Client: How does an antibody grip a helical surface crowded with acidic side chains, with only scattered hydrophobic and basic ones between them? That is the problem on this DUF6664 domain-containing protein from Bacillota.

The target sequence is: MRIDDIDIYKLPRWMEGIFEEVEQICYETLEEESEFYKGVLEETHELLDKYDFLSTIADHDEIREPMNLSISEVQALSRFWVLETDRMSMEMVQMYLLGCRHMWELMELLGIKIN

The starting antibody Fv is: VH: EVQLVESGGGLVQPGGSLRLSCAASGFKIKNYPMHWVRKAPGKGLEWVARIEAYYNRIRYADSVKGRFTISADTSKNTAYLQMNSLRAEDTAVYYCSRSKSVTDYSFAYWGQGTLVTVSS VL: DIQMTQSPSSLSASVGDRVTITCRASQDINNKLAWYQEKPGKAPKLLIYSATTLQSGVPSRFSGSRSGTDFTLTISSLQPEDFATYYCQQSRFFPLTFGQGTKVEIK

Consultant: Burying a carboxylate costs it its water, so the binder needs to offer a charge or hydrogen bond in return. The structures and outcomes I describe are model predictions, untested by experiment. H: and L: mark the binder's heavy and light chains, target residues have no prefix, and numbering is sequential along each chain.

Client: In the first trial, is binding better after L:Arg92Thr?

Consultant: No, it is predicted to be worse. In CDR-L3, L:Arg92 forms a salt bridge with Glu32. The variant has no reliable placement, but short, neutral threonine presumably cannot replace that pairing.

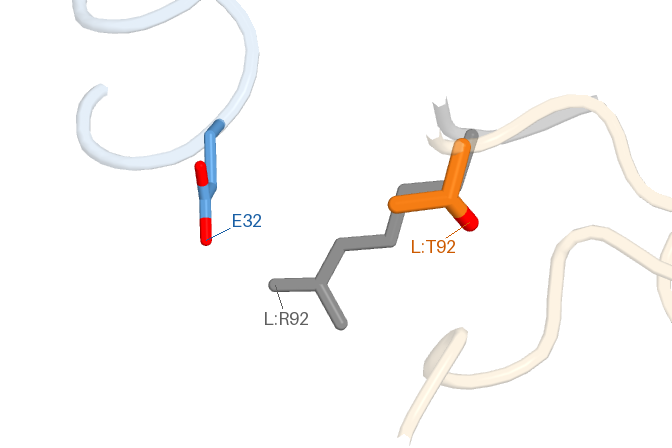
L:Arg92Thr near Glu32, overlaid on the earlier pose, with the old side chain gray, the new one orange and target residues blue. These views use one predicted model apiece and draw its polar contacts as dashes; only those that persist from model to model count as bonds in the text.

Client: Will the target be bound less tightly after L:Arg92Glu?

Consultant: Yes, less tightly, by prediction. The pose is again uncertain, though this would put an acid opposite Glu32. Both replacements remove the positive charge, suggesting that it matters here.

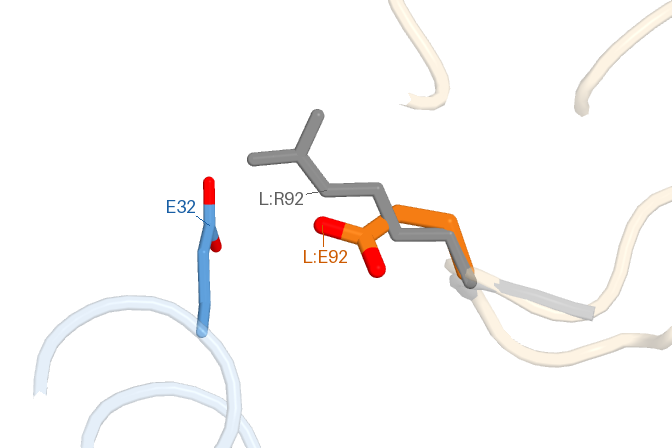
L:Arg92Glu beside Glu32, overlaid on the earlier pose.

Client: Does H:Asn31Gly with H:Arg57Trp compromise recognition?

Consultant: Yes, modelled recognition suffers. H:Asn31 in CDR-H1 hydrogen-bonds to Asp49 and, through its backbone, to His45. H:Arg57 in CDR-H2 lies against Tyr27 and pairs with Glu91, though close to the like-charged Arg87. Glycine removes a polar side chain and tryptophan adds bulk, but with no dependable structure I cannot apportion blame.

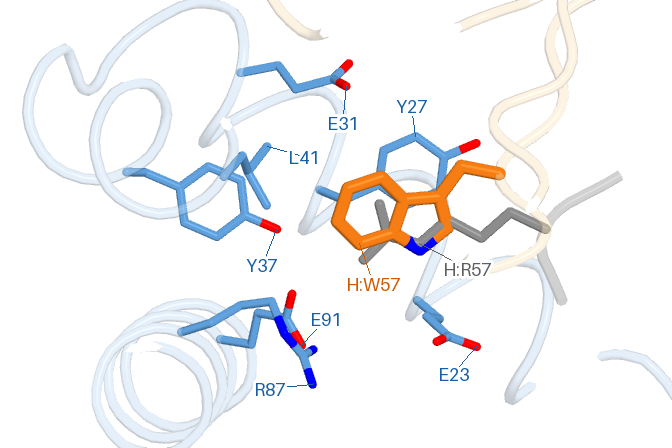
H:Arg57Trp among Tyr27, Tyr37, Arg87 and Glu91.

Client: Would H:Val102Ser make the binder better?

Consultant: Probably not; it looks worse than the start. H:Val102 in CDR-H3 nestles against Leu41, Glu42 and His45. Serine's contacts are unresolved, but a smaller, polar group probably covers that patch poorly.

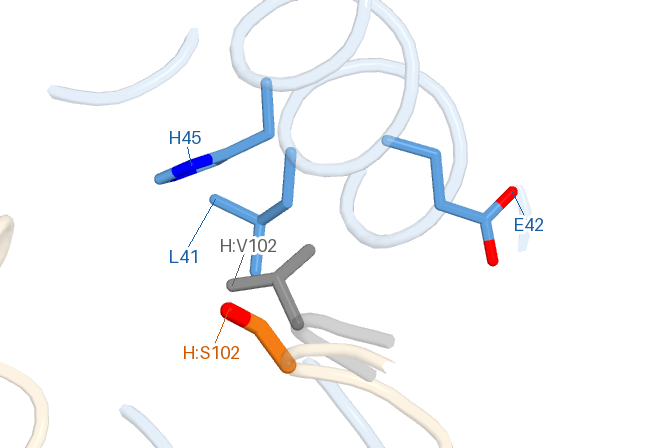
H:Val102Ser with Leu41, Glu42 and His45, overlaid on the earlier pose.

Client: Is binding better after H:Lys28His plus H:Thr103Trp?

Consultant: It is expected to be worse. H:Lys28 in CDR-H1 pairs with Asp52, while H:Thr103 in CDR-H3 touches Lys38 and Leu41 and hydrogen-bonds to Glu42. No convincing pose emerges. Mostly neutral histidine may weaken the salt bridge, tryptophan may crowd the helix, or both.

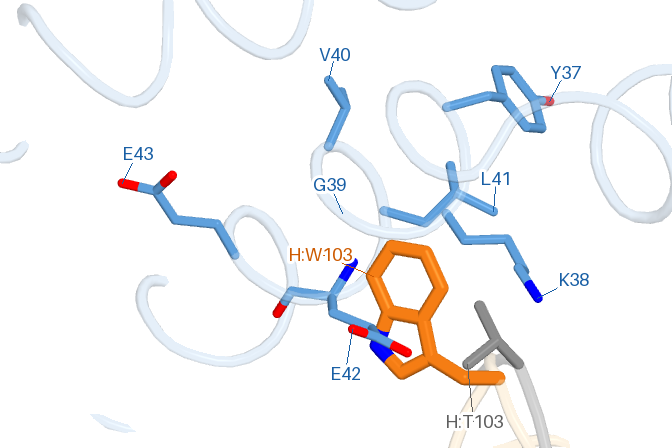
H:Thr103Trp near Lys38, Leu41 and Glu42, overlaid on the earlier pose.

Client: Will H:Asn31Ser with H:Tyr32Gln loosen the hold on the target?

Consultant: Yes, the predicted hold is looser. Both original CDR-H1 residues hydrogen-bond to Asp49, and the tyrosine also rests against it. The replacements are polar but smaller and might not reach, although the complex is too uncertain to tell. The starting design remains the best so far.

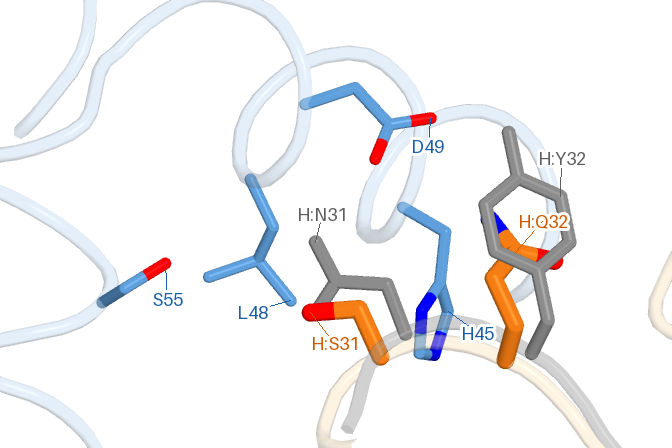
H:Asn31Ser and H:Tyr32Gln near His45, Leu48 and Asp49, overlaid on the earlier pose.

Client: Does H:Arg57Tyr compromise recognition?

Consultant: No, predicted recognition improves. Tyrosine keeps the packing on Tyr27 and exchanges the Glu91 salt bridge for hydrogen bonds to Tyr37, Arg87 and Glu91. Removing the repulsion from Arg87 while retaining a polar tip plausibly helps. Nearby, H:Arg50 gains a salt bridge with Glu31, though H:Tyr54 lets go of Glu84. This becomes the best design so far, and the next trial builds on it.

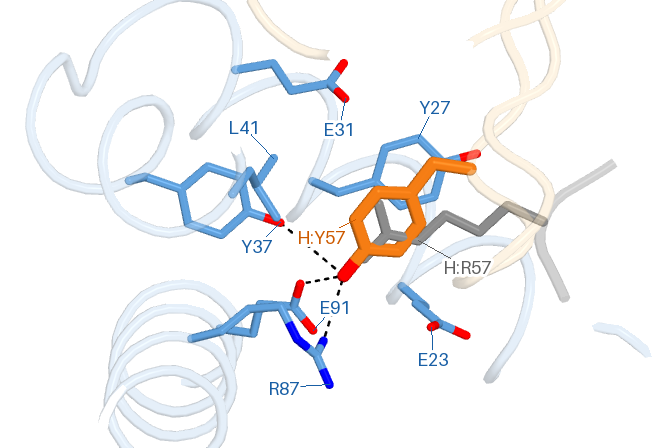
H:Arg57Tyr surrounded by Tyr27, Tyr37, Arg87 and Glu91.

Client: Would H:Thr103His improve that design?

Consultant: Probably not; it looks far worse. Threonine fits against Lys38 and Glu42 and hydrogen-bonds to the latter, whereas the histidine variant cannot be placed with confidence. Together with the earlier tryptophan, this suggests little room for a ring.

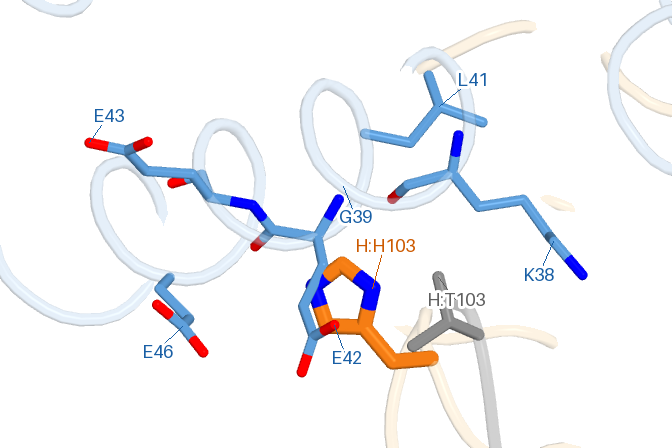
H:Thr103His near Lys38, Leu41 and Glu42, overlaid on the earlier pose.

Client: Is binding better after H:Tyr55Lys and L:Phe93Asp?

Consultant: No, it is computed to be worse. H:Tyr55 in CDR-H2 packs against Leu41, Glu84 and Arg87, hydrogen-bonding to the last two. Lysine gives that up and sets a positive charge near Arg87. In CDR-L3, phenylalanine only grazes Glu32, and aspartate finds no lasting partner. The heavy-chain loss looks more serious, but this trial cannot separate them.

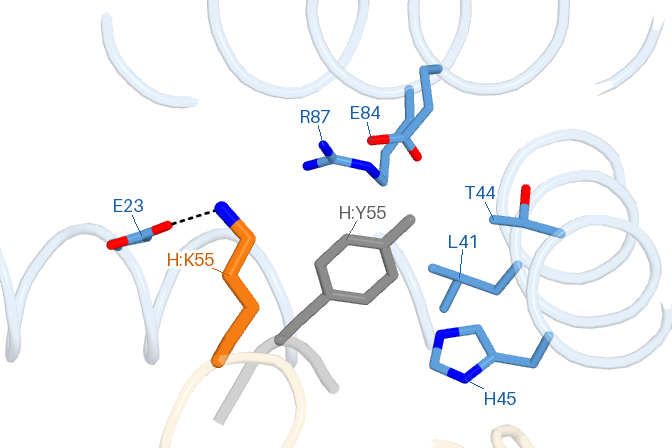
H:Tyr55Lys with Leu41, His45, Glu84 and Arg87.

Client: Will the target be bound less tightly after H:Glu52Phe and L:Phe93Arg?

Consultant: No, more tightly, the prediction says. H:Glu52 in CDR-H2 touches and hydrogen-bonds to His45; phenylalanine instead packs against both His45 and Tyr27. L:Arg93, like its predecessor, only brushes Glu32. The pose shifts, with H:Arg50 trading Glu31 for a hydrogen bond to Gln24. Aromatic packing and a more positive binder could each help against this acidic face. Both mutations carry forward in the best design so far.

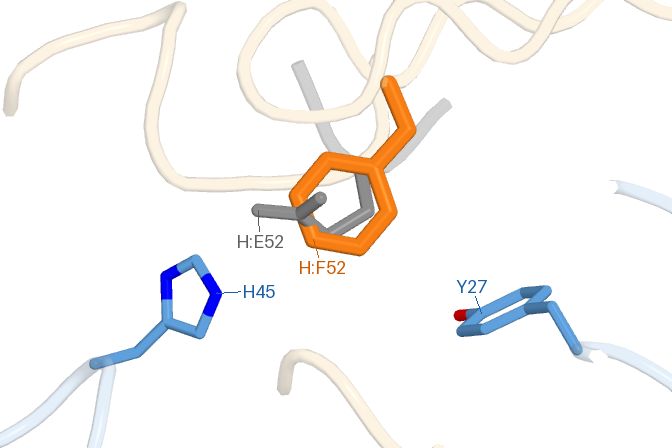
H:Glu52Phe with Tyr27 and His45.

Client: Does H:Lys30Tyr with L:Phe94Tyr compromise recognition?

Consultant: No, modelled recognition is about the same. In CDR-H1, the salt bridge from H:Lys30 to Asp59 gives way to tyrosine packing on Ala58 and Asp59 and hydrogen-bonding to their backbone. In CDR-L3, L:Phe94 leans on Glu28, which tyrosine scarcely meets, and elsewhere L:Lys32 loses its pairing with Glu31. Gains and losses may cancel, and neither mutation is kept.

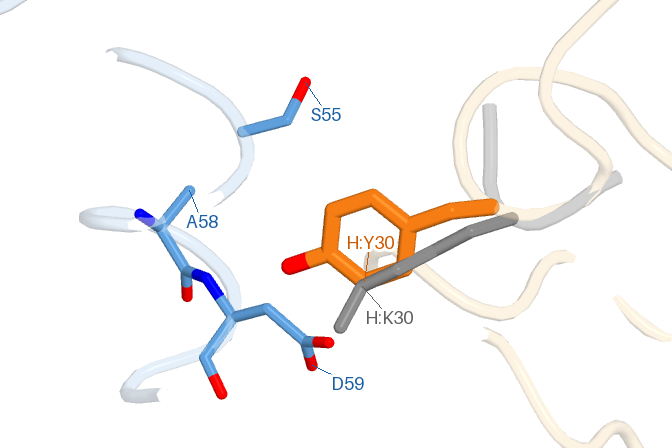
H:Lys30Tyr alongside Ser55, Ala58 and Asp59.

Client: Would H:Tyr105Thr with L:Arg93Phe make the binder better?

Consultant: Probably not; it looks far worse than the best design so far. H:Tyr105 in CDR-H3 hydrogen-bonds to Tyr27, while threonine makes no persistent contact. The restored L:Phe93 packs on Glu32, yet H:Phe52 leaves Tyr27 and H:Lys28 loses Asp52. I suspect the lost tyrosine, though removing the positive charge may also cost something.

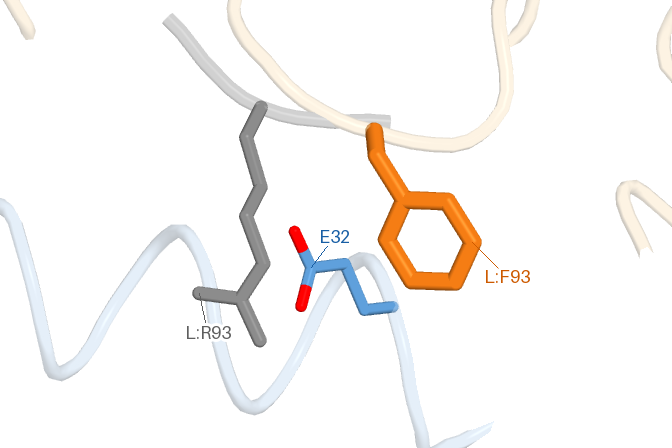
L:Arg93Phe next to Glu32.

Client: Is binding better after H:Tyr54His?

Consultant: No, the prediction is worse. H:Tyr54 in CDR-H2 spans His45, Leu48 and Ala58 and hydrogen-bonds to Glu84. Histidine retains only His45, so its smaller ring seems unable to cover this partly hydrophobic patch.

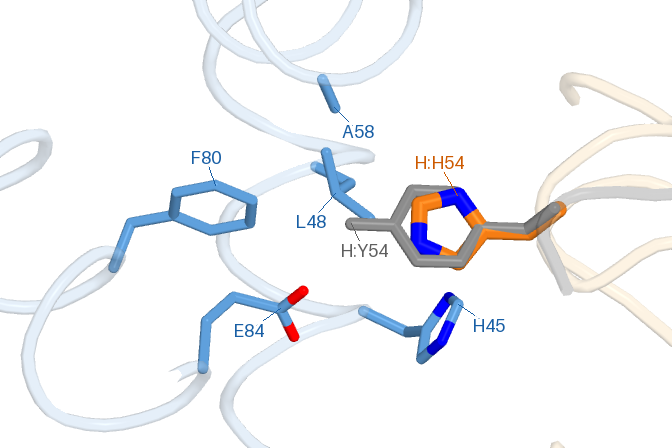
H:Tyr54His among His45, Leu48, Ala58, Phe80 and Glu84.

Client: Will the target be bound less tightly after H:Asn31Gln and L:Phe94Leu?

Consultant: No, tighter binding is expected. H:Asn31 by now offers just a backbone hydrogen bond to His45. The longer glutamine hydrogen-bonds to His45 and packs on Leu48 and Asp49, and H:Lys28 also engages Asp49. Against that, leucine gives up the Glu28 contact, and hydrogen bonds from H:Tyr32 to Asp49 and H:Tyr54 to Glu84 disappear. Glutamine's reach is a plausible explanation, though it is not isolated. Both mutations join the best design so far.

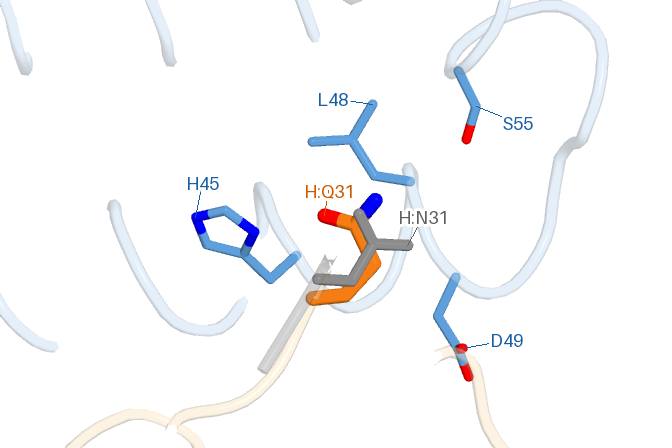
H:Asn31Gln with His45, Leu48, Asp49 and Ser55.

Client: Does H:Tyr32Phe with H:Tyr105Asn compromise recognition?

Consultant: Yes, severely, according to the prediction. H:Tyr32 rests on Asp49, while H:Tyr105 hydrogen-bonds to Tyr27 and Glu31 and packs on the latter. Neither replacement keeps a stable contact, and H:Arg50 and H:Arg59 lose their links to Gln24 and Glu21. Both trials that shorten H:Tyr105 fare much worse, which hints at its importance, but each includes another mutation.

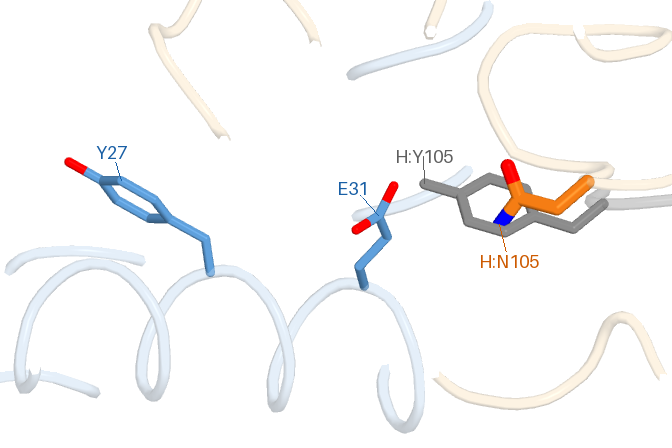
H:Tyr105Asn near Tyr27 and Glu31.

Client: Which design is best overall?

Consultant: The one combining H:Asn31Gln, H:Glu52Phe, H:Arg57Tyr, L:Phe93Arg and L:Phe94Leu. It is predicted to be far better than the start, with moderate confidence in its interface.

Its sequence is: VH: EVQLVESGGGLVQPGGSLRLSCAASGFKIKQYPMHWVRKAPGKGLEWVARIFAYYNYIRYADSVKGRFTISADTSKNTAYLQMNSLRAEDTAVYYCSRSKSVTDYSFAYWGQGTLVTVSS VL: DIQMTQSPSSLSASVGDRVTITCRASQDINNKLAWYQEKPGKAPKLLIYSATTLQSGVPSRFSGSRSGTDFTLTISSLQPEDFATYYCQQSRRLPLTFGQGTKVEIK

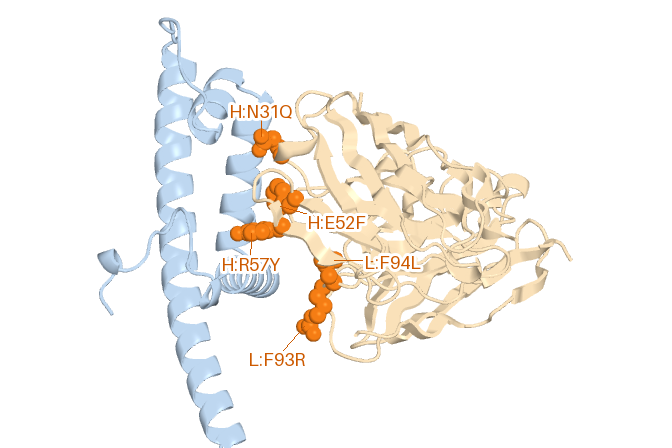
The whole final complex, with the target pale blue, the binder pale orange and side chains that differ from the start as orange spheres.

Client: So what does this target want from a binder?

Consultant: The predictions favor an aromatic center ringed by positive charges. H:Phe52 touches Tyr27 and His45, H:Tyr54 covers His45, Leu48 and Ala58, H:Tyr55 lies on Leu41, His45 and Arg87, and H:Tyr105 reaches Tyr27 and Glu31. H:Tyr57 ends up against Glu23, Gln24 and Tyr27 without its earlier hydrogen bonds, so those may not be essential.

Around them, H:Lys28 pairs with Asp52, H:Arg50 with Glu28, H:Arg59 with Glu21 and Glu28, and L:Arg92 and L:Arg93 with Glu32. H:Lys30 pairs with Asp59, though tyrosine appears tolerable there. Near Leu41 and Glu42, the predictions prefer compact residues, nonpolar H:Val102 and hydroxyl-bearing H:Thr103. Near Leu48 and Asp49, they suggest a long polar side chain like H:Gln31, supported by H:Tyr32.

They disfavor positive charge beside Arg87, acids facing Glu32, rings in place of H:Thr103, and smaller residues in place of the contacting tyrosines. Advice drawn from paired mutations is the least certain.